# A nanobody against a bacterial TfoX N-terminal domain

A phenylalanine flanked by glycines was the most distinctive residue of this site on a bacterial TfoX N-terminal domain-containing protein. Its loop lay near a short strand and a helix bearing both acidic and hydrophobic side chains. All structures and binding effects here are computed estimates, and only experiments could confirm them.

Target sequence: MTSDERYAELVKAYLIQPGVSQEGRGFGASSLRVGGRIFAMLSSSGQFVVKLPGRRVKELIASGDGDRFDPRGGRPLKEWLALRDSSSQDWDALTREALEFVRSNSS

Starting nanobody: QVQLQESGGGLVEAGGSLRLSCLGSGLSSSYNQVGWFRQAPGKEREFVASIFWIGGSTNYADSVKGRFTISRDNAKNTVYLQMSSLKPEDTAVYYCAGRSYSGGAVWGQGTQVTVSS

Co-folded model of the target and the binder:
């Protein structure tokens, strides 16, 4: 099962939840958003990326599950985890964490 | 390997209708959006319509709203563009395109639509 196929299952599960949307204008790449803010996406290299609290990102790095997301090869983002292909982490569980994190930080 | 095949183009009088089809193996498993673009001679390729494979929401260019309808048949791996009330300015090569969740795109070879007055 490819990363695109795995991610599509998440889109199916989460798009039906209140306030959750995909990026909708034009013909752009899709990310999952709540209240307009991204909480999960698939990177251009096919990595699963989620927005999590910085402490949670550090934990997942320490366990060997991922790296900070670094889309421009410069300064990695503190609250974004790029999951390694070798990780056994449940993508659905991480997506739930990310949704809760981003939702709770809205004003 | 996803391949897109357009069909349904042709010559039609102003006010008429055509239905374009885009058949694409693998669209339902790896792609989040399928859309139609068009390019008239001497112009840039422009967006016409798109549909999300999951959720089914649609987007339309202002120039075609109310006249064109995009739809999908997931079982047949096919996306349709129903064009009605056609105008000479709709004359163009129409291209089907798919966009994967990681942002990759695939394009068909195009089908000619010619609207005569």
């Amino acid at each position: 099962m490819t990363s695109d196929e795995r991610y599509a299952e998440l889109v199916k599960a989460y798009l039906i939840q209140p306030g959750v949307s995909q990026e909708g204008r034009g013909f752009g790449a899709s990310s999952l958003r709540v209240g307009g803010r991204i909480f999960a996406m698939l990177s251009s290299s096919g990595q699963f990326v989620v927005k999590l609290p910085g402490r949670r990102v550090k934990e997942l790095i320490a366990s060997g599950d991922g790296d900070r997301f670094d889309p421009r090869g410069g300064r990695p983002l503190k609250e974004w985890l790029a999951l390694r292909d070798s990780s056994s982490q449940d993508w659905d569980a991480l997506t739930r964490e990310a949704l809760e994190f981003v939702r709770s930080n809205s004003s | 390997q996803v391949q897109l095949q357009e069909s349904g183009g042709g010559l039609v009088e102003a006010g008429g209708s055509l239905r374009l089809s885009c058949l694409g193996s693998g669209l339902s498993s790896s792609y989040n959006q399928v859309g139609w673009f068009r390019q008239a001679p001497g112009k840039e390729r422009e967006f016409v319509a798109s549909i999300f494979w999951i959720g089914g929401s649609t987007n339309y260019a202002d120039s075609v709203k109310g006249r064109f309808t995009i739809s999908r048949d997931n079982a047949k791996n096919t996306v349709y563009l129903q064009m009605s009330s056609l105008k000479p300015e709709d004359t163009a090569v129409y291209y089907c395109a798919g966009r994967s969740y990681s942002g990759g795109a695939v394009w068909g070879q195009g089908t000619q639509v010619t609207v005569s007055s």

Residues are numbered sequentially along each chain, not by an antibody scheme, and mutations always refer to the binder. At the start, binder Q33, F37, S50, A97 and R99 surrounded that phenylalanine, target F27, while I54 and Y101 lay against the helix.

## The F27 loop and its neighbors

The first candidate combined N32A and G98A. Binder N32 had packed and hydrogen-bonded against target S30, while G98 only grazed target F27. Computed binding went up, and this became the best design so far. Both alanines made little contact, but binder Y101 gained packing on target L42. A smaller residue at 32 or a stiffer backbone at 98 may have helped CDR3 settle.

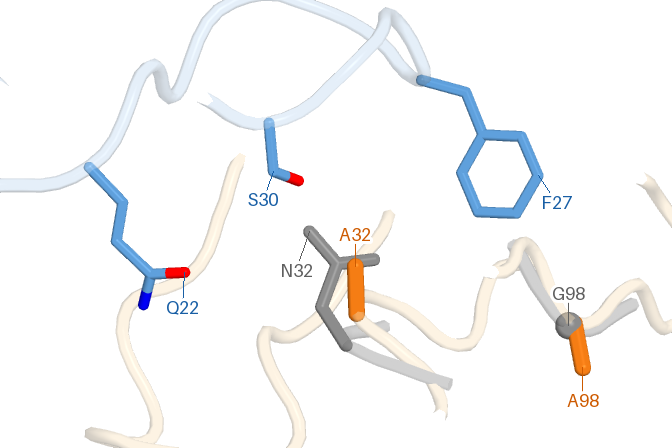
N32A and G98A near target Q22, F27 and S30, with old side chains in gray, new ones in orange and target residues in blue. Dashes in these pictures mark polar contacts in a single prediction; the description keeps to bonds found in a majority of the models.

Next came S30Y and F52R. Binder S30 had rested on target D4 and E5, and F52 on target Q22, E23 and G24. The pair was predicted to weaken binding. R52 hydrogen-bonded to the backbone of target Q22 and A29, but Y30 kept only target E5, and binder Y101 left target L42. Here the new bonds apparently did not repay the lost packing.

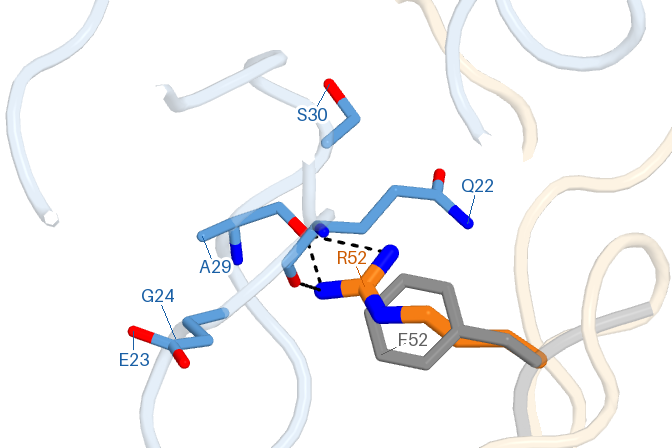
F52R beside target Q22, E23, G24, A29 and S30.

S30Y was then paired with G55T, replacing the serine on target D4 and E5 and a glycine that skimmed target L15. This candidate underperformed in silico. Y30 packed on target E5 and A8, and binder S57 bonded to target E23. However, binder I54 lost target A8 and its backbone bond to Q22, and binder S50 lost its bond to target G26. Threonine may have distorted a CDR2 turn that suited glycine.

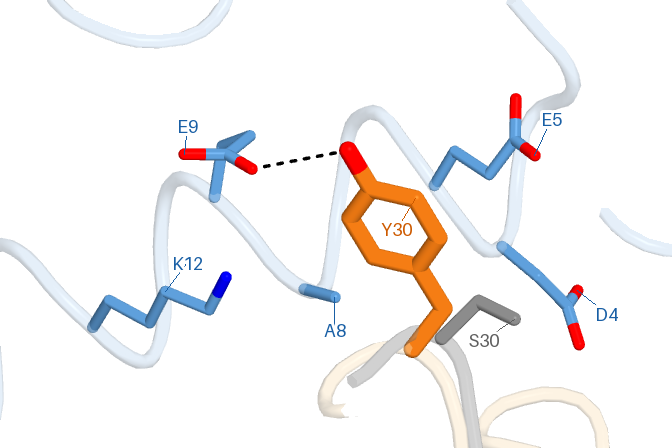
S30Y with target D4, E5, A8, E9 and K12.

## CDR2 and the surrounding contacts

F52R and G55T together changed the ring on target Q22 to G24 and the glycine near target L15. Computed binding fell sharply. R52 hydrogen-bonded to target Q22, G24 and S30, yet binder S50 and I54 lost the same hydrogen bonds as before, again suggesting a disturbed CDR2.

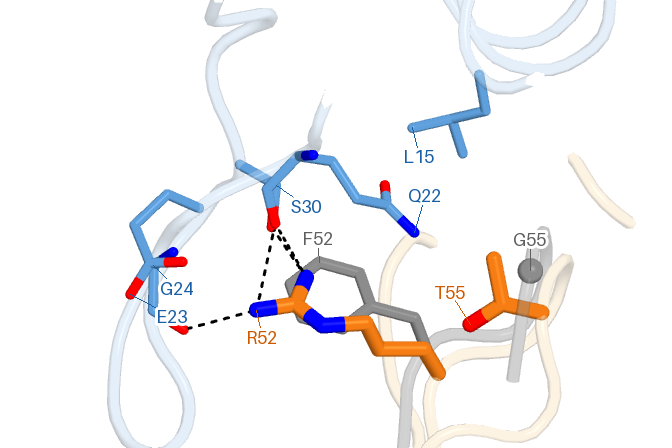
F52R and G55T among target L15, Q22, E23, G24 and S30.

S50D and S100D introduced acids. Binder S50 had packed on target F27 and bonded to the G26 backbone, while S100 lay at the edge of target D4. By the model, this candidate was far less likely to bind, and no reliable pose emerged. A carboxylate beside a phenyl ring, or one facing another acid, could have been costly.

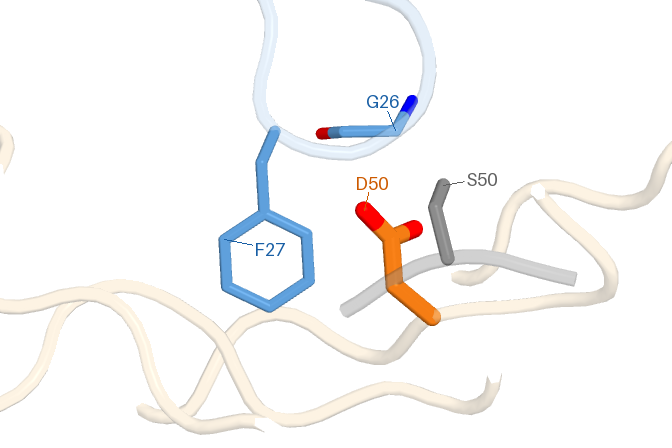
S50D next to target G26 and F27.

Another candidate joined F52R to I54R. F52 had covered target Q22 to G24, and I54 had packed on target A8, V11 and K12. The mutations were predicted to impair binding severely. The complex could not be placed with confidence, though arginine plausibly suited neither the hydrophobic V11 nor the positive K12 of the target.

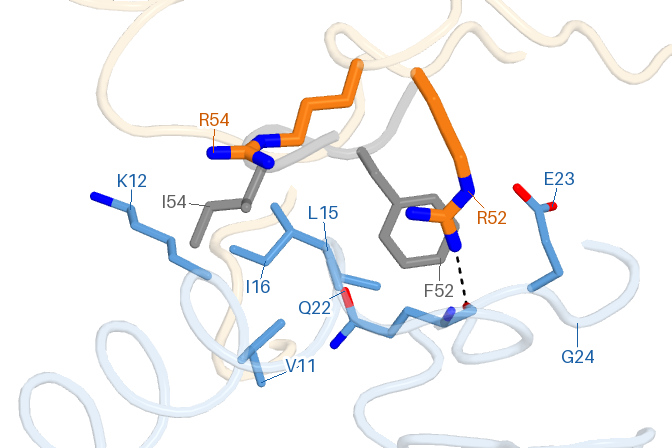
F52R and I54R with target V11, K12, L15, Q22, E23 and G24.

N59H and Y101I followed. Binder N59 had bonded to the target G24 backbone, while Y101 spanned target Y7, A8, V11, S30 and L42 and bonded through its backbone to D4. Computed binding dropped steeply, leaving no dependable pose. Isoleucine probably could not cover the ring's broad footprint, although H59 may have contributed.

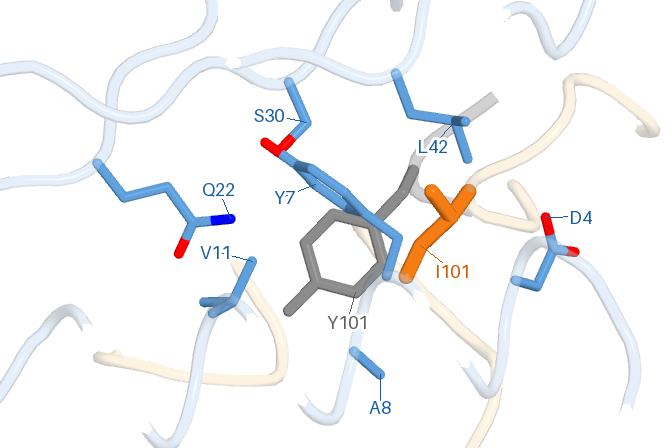
Y101I amid target D4, Y7, A8, V11, S30 and L42.

## Around target F27 and along the helix

S50Q and A97V enlarged residues that packed on target F27, with S50 also bonding to the G26 backbone. Predicted binding was essentially unchanged, and the mutations were not kept. Both new side chains still met F27, but the G26 bond disappeared, as did binder R99's bond to F27 and binder S102's packing on target L42. Extra packing may have offset these losses.

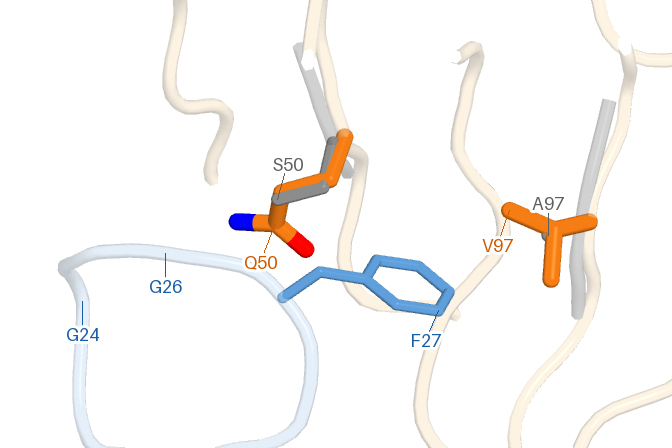
S50Q and A97V around target G24, G26 and F27.

S50W and N59D replaced the serine at target G26 and F27 and the asparagine bonded to target G24. The pair was predicted to impair binding. W50 retained the serine's contacts, and D59 formed a salt bridge with target R25. However, binder F47 lost its packing on target F27, R99 its bond to that residue, and S102 its contact with target L42. The large indole may have crowded the pocket.

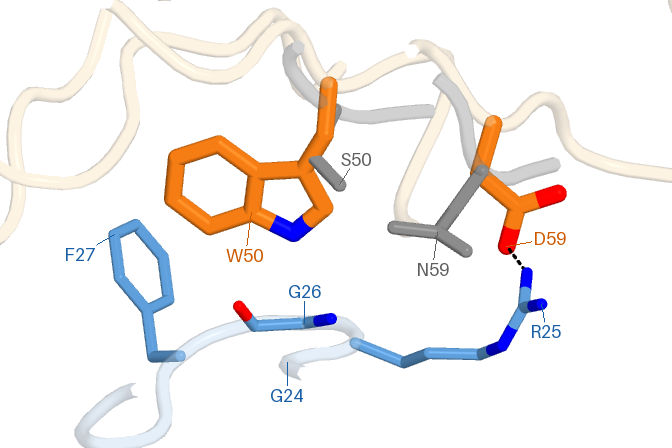
S50W and N59D beside target G24, R25, G26 and F27.

F52R was next combined with I54Y, altering the ring on target Q22 to G24 and the isoleucine on target A8, V11 and K12. This candidate outperformed in silico and became the best design so far. Y54 kept the helix packing, though not the backbone bond to target Q22. R52 bonded to the backbone of target Q22, G28 and A29, and binder Q33 to that of target F27. Since R52 had fared poorly with other partners, tyrosine may have supplied a helix contact that let the arginine pay off.

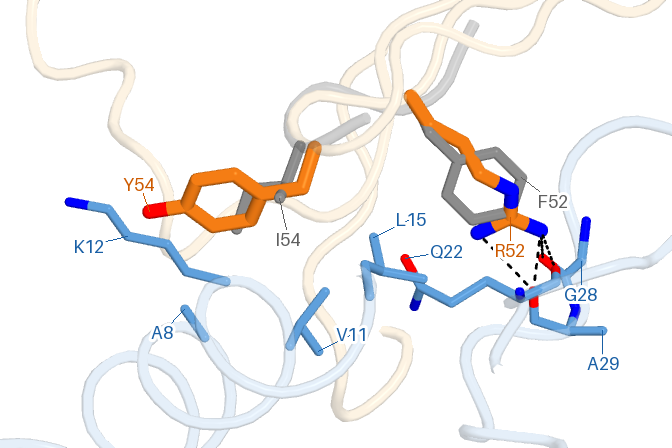
I54Y and F52R with target A8, V11, K12, L15, Q22, G28 and A29.

## The acidic end of the helix

On this new background, S30Y and S100W replaced the serine on target D4 and E5 and the serine just reaching D4. Computed binding went down. Y30 packed on target E5 and A8, and W100 on D4. Covering an acid with a bulky ring may have cost more in hydration than it returned.

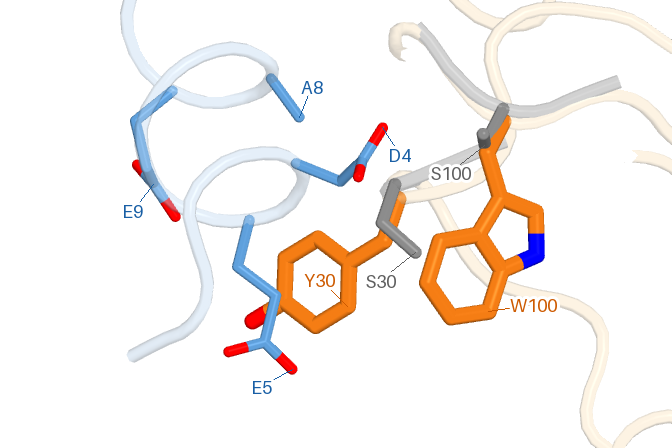
S30Y and S100W over target D4, E5, A8 and E9.

G55T with S100W changed residues that had only brushed target L15 and D4, respectively. The combination was predicted to weaken binding greatly. W100 again lay on D4, while binder Y54 lost target V11 and binder Q33 lost its bond to target F27. A shifted CDR2 was again a plausible cause.

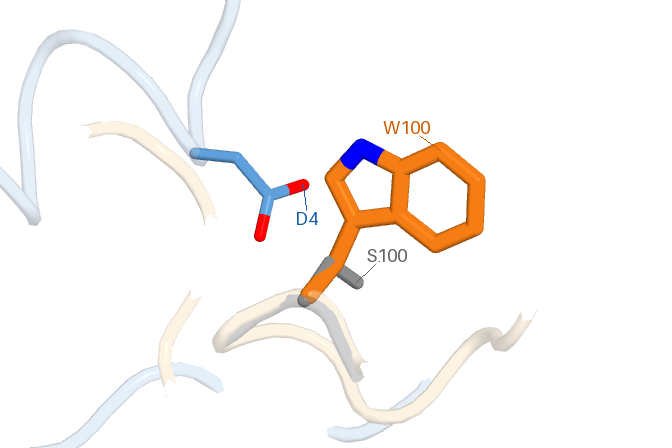
S100W beside target D4.

S30Y was then tested with A98G, changing the serine on target D4 and E5 and restoring the glycine at the fringe of target F27. The candidate was less likely to bind, by the model. Y30 made only faint contact with D4, and G98 stayed marginal. Lost helix packing or a looser CDR3 could have been responsible.

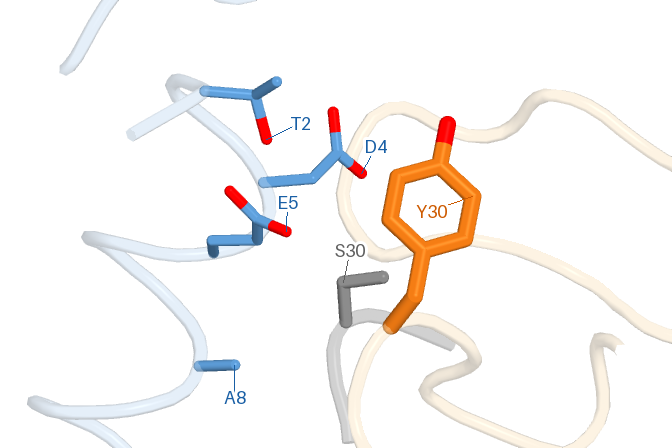
S30Y near target T2, D4, E5 and A8.

The pairing of S30Y and G55T returned, at the serine on target D4 and E5 and the glycine by target L15, now with R52 and Y54 present. It underperformed badly in silico. Y30 hydrogen-bonded to target E5, but binder Q33 and Y101 lost their bonds to target F27 and D4, and binder Y54 slipped off target V11. That slip had also accompanied T55 with W100, making the threonine a likely cause.

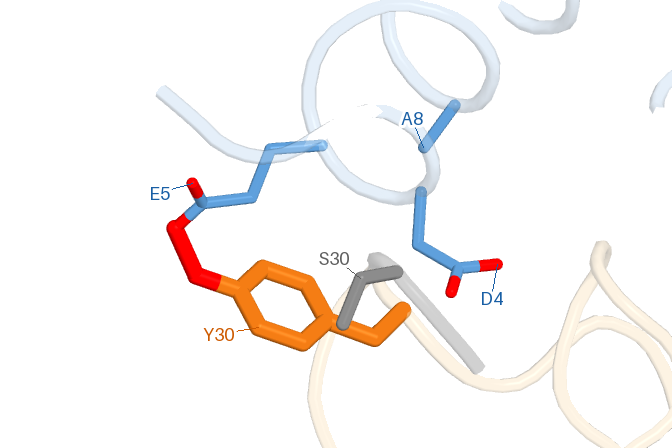
S30Y facing target D4, E5 and A8.

S28L and S30Y changed a serine with no stable target contact and the one on target D4 and E5. They were predicted to improve binding and were carried forward. L28 stayed clear of the target, and Y30 packed on E5. Binder Q33 switched its bond from target F27 to G26, R99 gained packing on target G28 and A29, and F47 left the loop. Leucine may have reshaped CDR1 to accommodate the tyrosine, but its contacts offered no explanation.

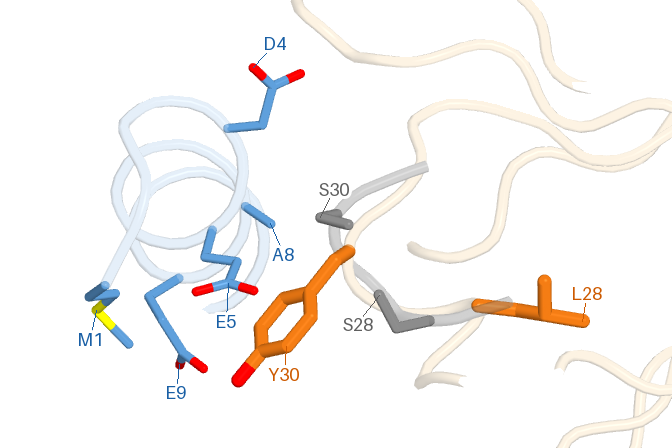
S30Y and S28L near target M1, D4, E5, A8 and E9.

## CDR1, CDR3 and the pocket floor

Y30L and Y101T removed the tyrosine on target E5 and the one that covered target Y7, A8 and V11 and bonded to D4. Computed binding plunged, and the model found no trustworthy pose. Threonine was probably too small for that hydrophobic patch, though L30 could share the blame.

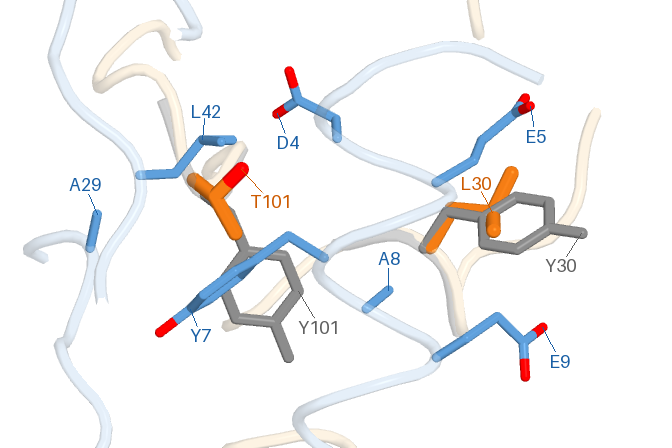
Y101T and Y30L overlaid on the earlier design's pose, with target D4, E5, Y7, A8 and L42.

Q33L and S102G came next. Binder Q33 had packed on target F27 and bonded to the G26 and G28 backbone, while S102 had bonded to target D4 and packed on L42. The candidate was much less likely to bind, by the model. L33 kept only the packing, G102 barely reached the target, and binder Y101 lost its D4 bond. Renewed loop contacts from binder F47 and S50 apparently could not replace these polar anchors.

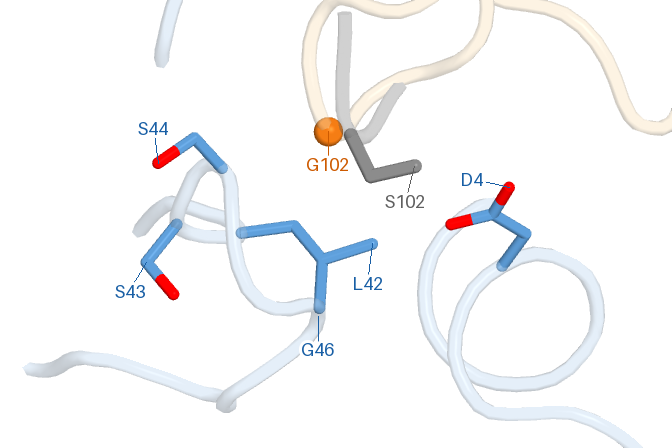
S102G by target D4, L42, S43, S44 and G46.

Y30W and Y101N again replaced the tyrosines on target E5 and on target D4, Y7, A8 and V11. They were predicted to weaken binding substantially. W30 stayed on E5, while N101 met target Y7 and S30 but lost D4, A8 and V11. The small amide probably left too much of the helix uncovered.

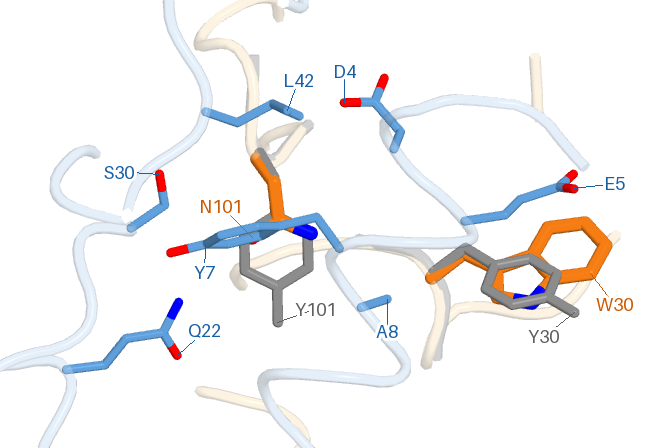
Y101N and Y30W among target D4, E5, Y7, A8, S30 and L42.

V34A and S50D altered a valine that grazed target F27 and the serine packed against it. Computed binding declined. A34 had no lasting contact, and D50 formed a salt bridge with target R25, while binder Q33 lost its hold on target G26, F27 and G28. The charge pair seemingly came at the pocket's expense.

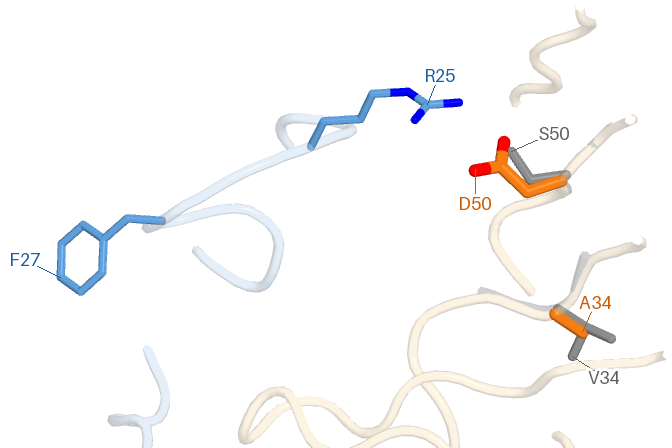
V34A and S50D near target R25 and F27.

## What the target wants

The best design overall carried S28L, S30Y, N32A, F52R, I54Y and G98A. It was predicted to bind far better than the starting nanobody, with a confidently modelled interface.

Final sequence: QVQLQESGGGLVEAGGSLRLSCLGSGLLSYYAQVGWFRQAPGKEREFVASIRWYGGSTNYADSVKGRFTISRDNAKNTVYLQMSSLKPEDTAVYYCAARSYSGGAVWGQGTQVTVSS

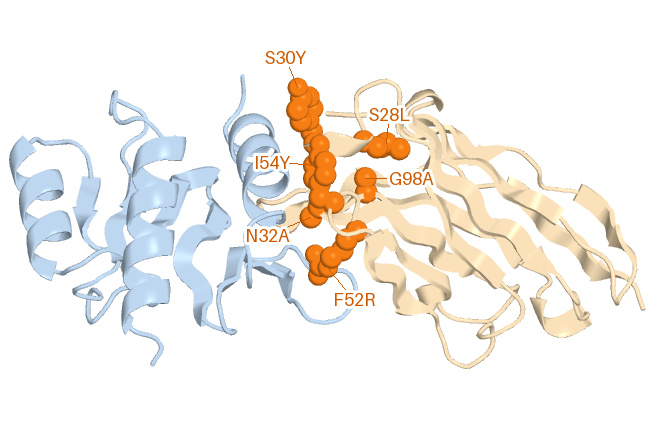
The final complex, with the target in pale blue, the binder in pale orange and side chains that differ from the start as orange spheres.

The predictions favor enclosing target F27 with binder Q33, F37, S50, A97 and R99, with Q33 and R99 also hydrogen-bonding to the loop's exposed backbone. On the helix they favor aromatic rings, binder Y101 over target Y7, A8 and V11 and binder Y54 over target V11 and K12. Target D4 appears to want hydrogen bonds from binder S102 and the Y101 backbone. Binder R52, finally bonded to target S30, was favored only once Y54 was present, and Y30 only once L28 was.

The predictions argue against threonine in place of binder G55, smaller residues at 101, aspartate or tryptophan at 50 or 100, arginine at 54, and stripping the polar groups from 33 and 102. Because mutations came in pairs, these individual assignments remain inferences. Salt bridges to target R25 brought no predicted gain when contacts around F27 were lost.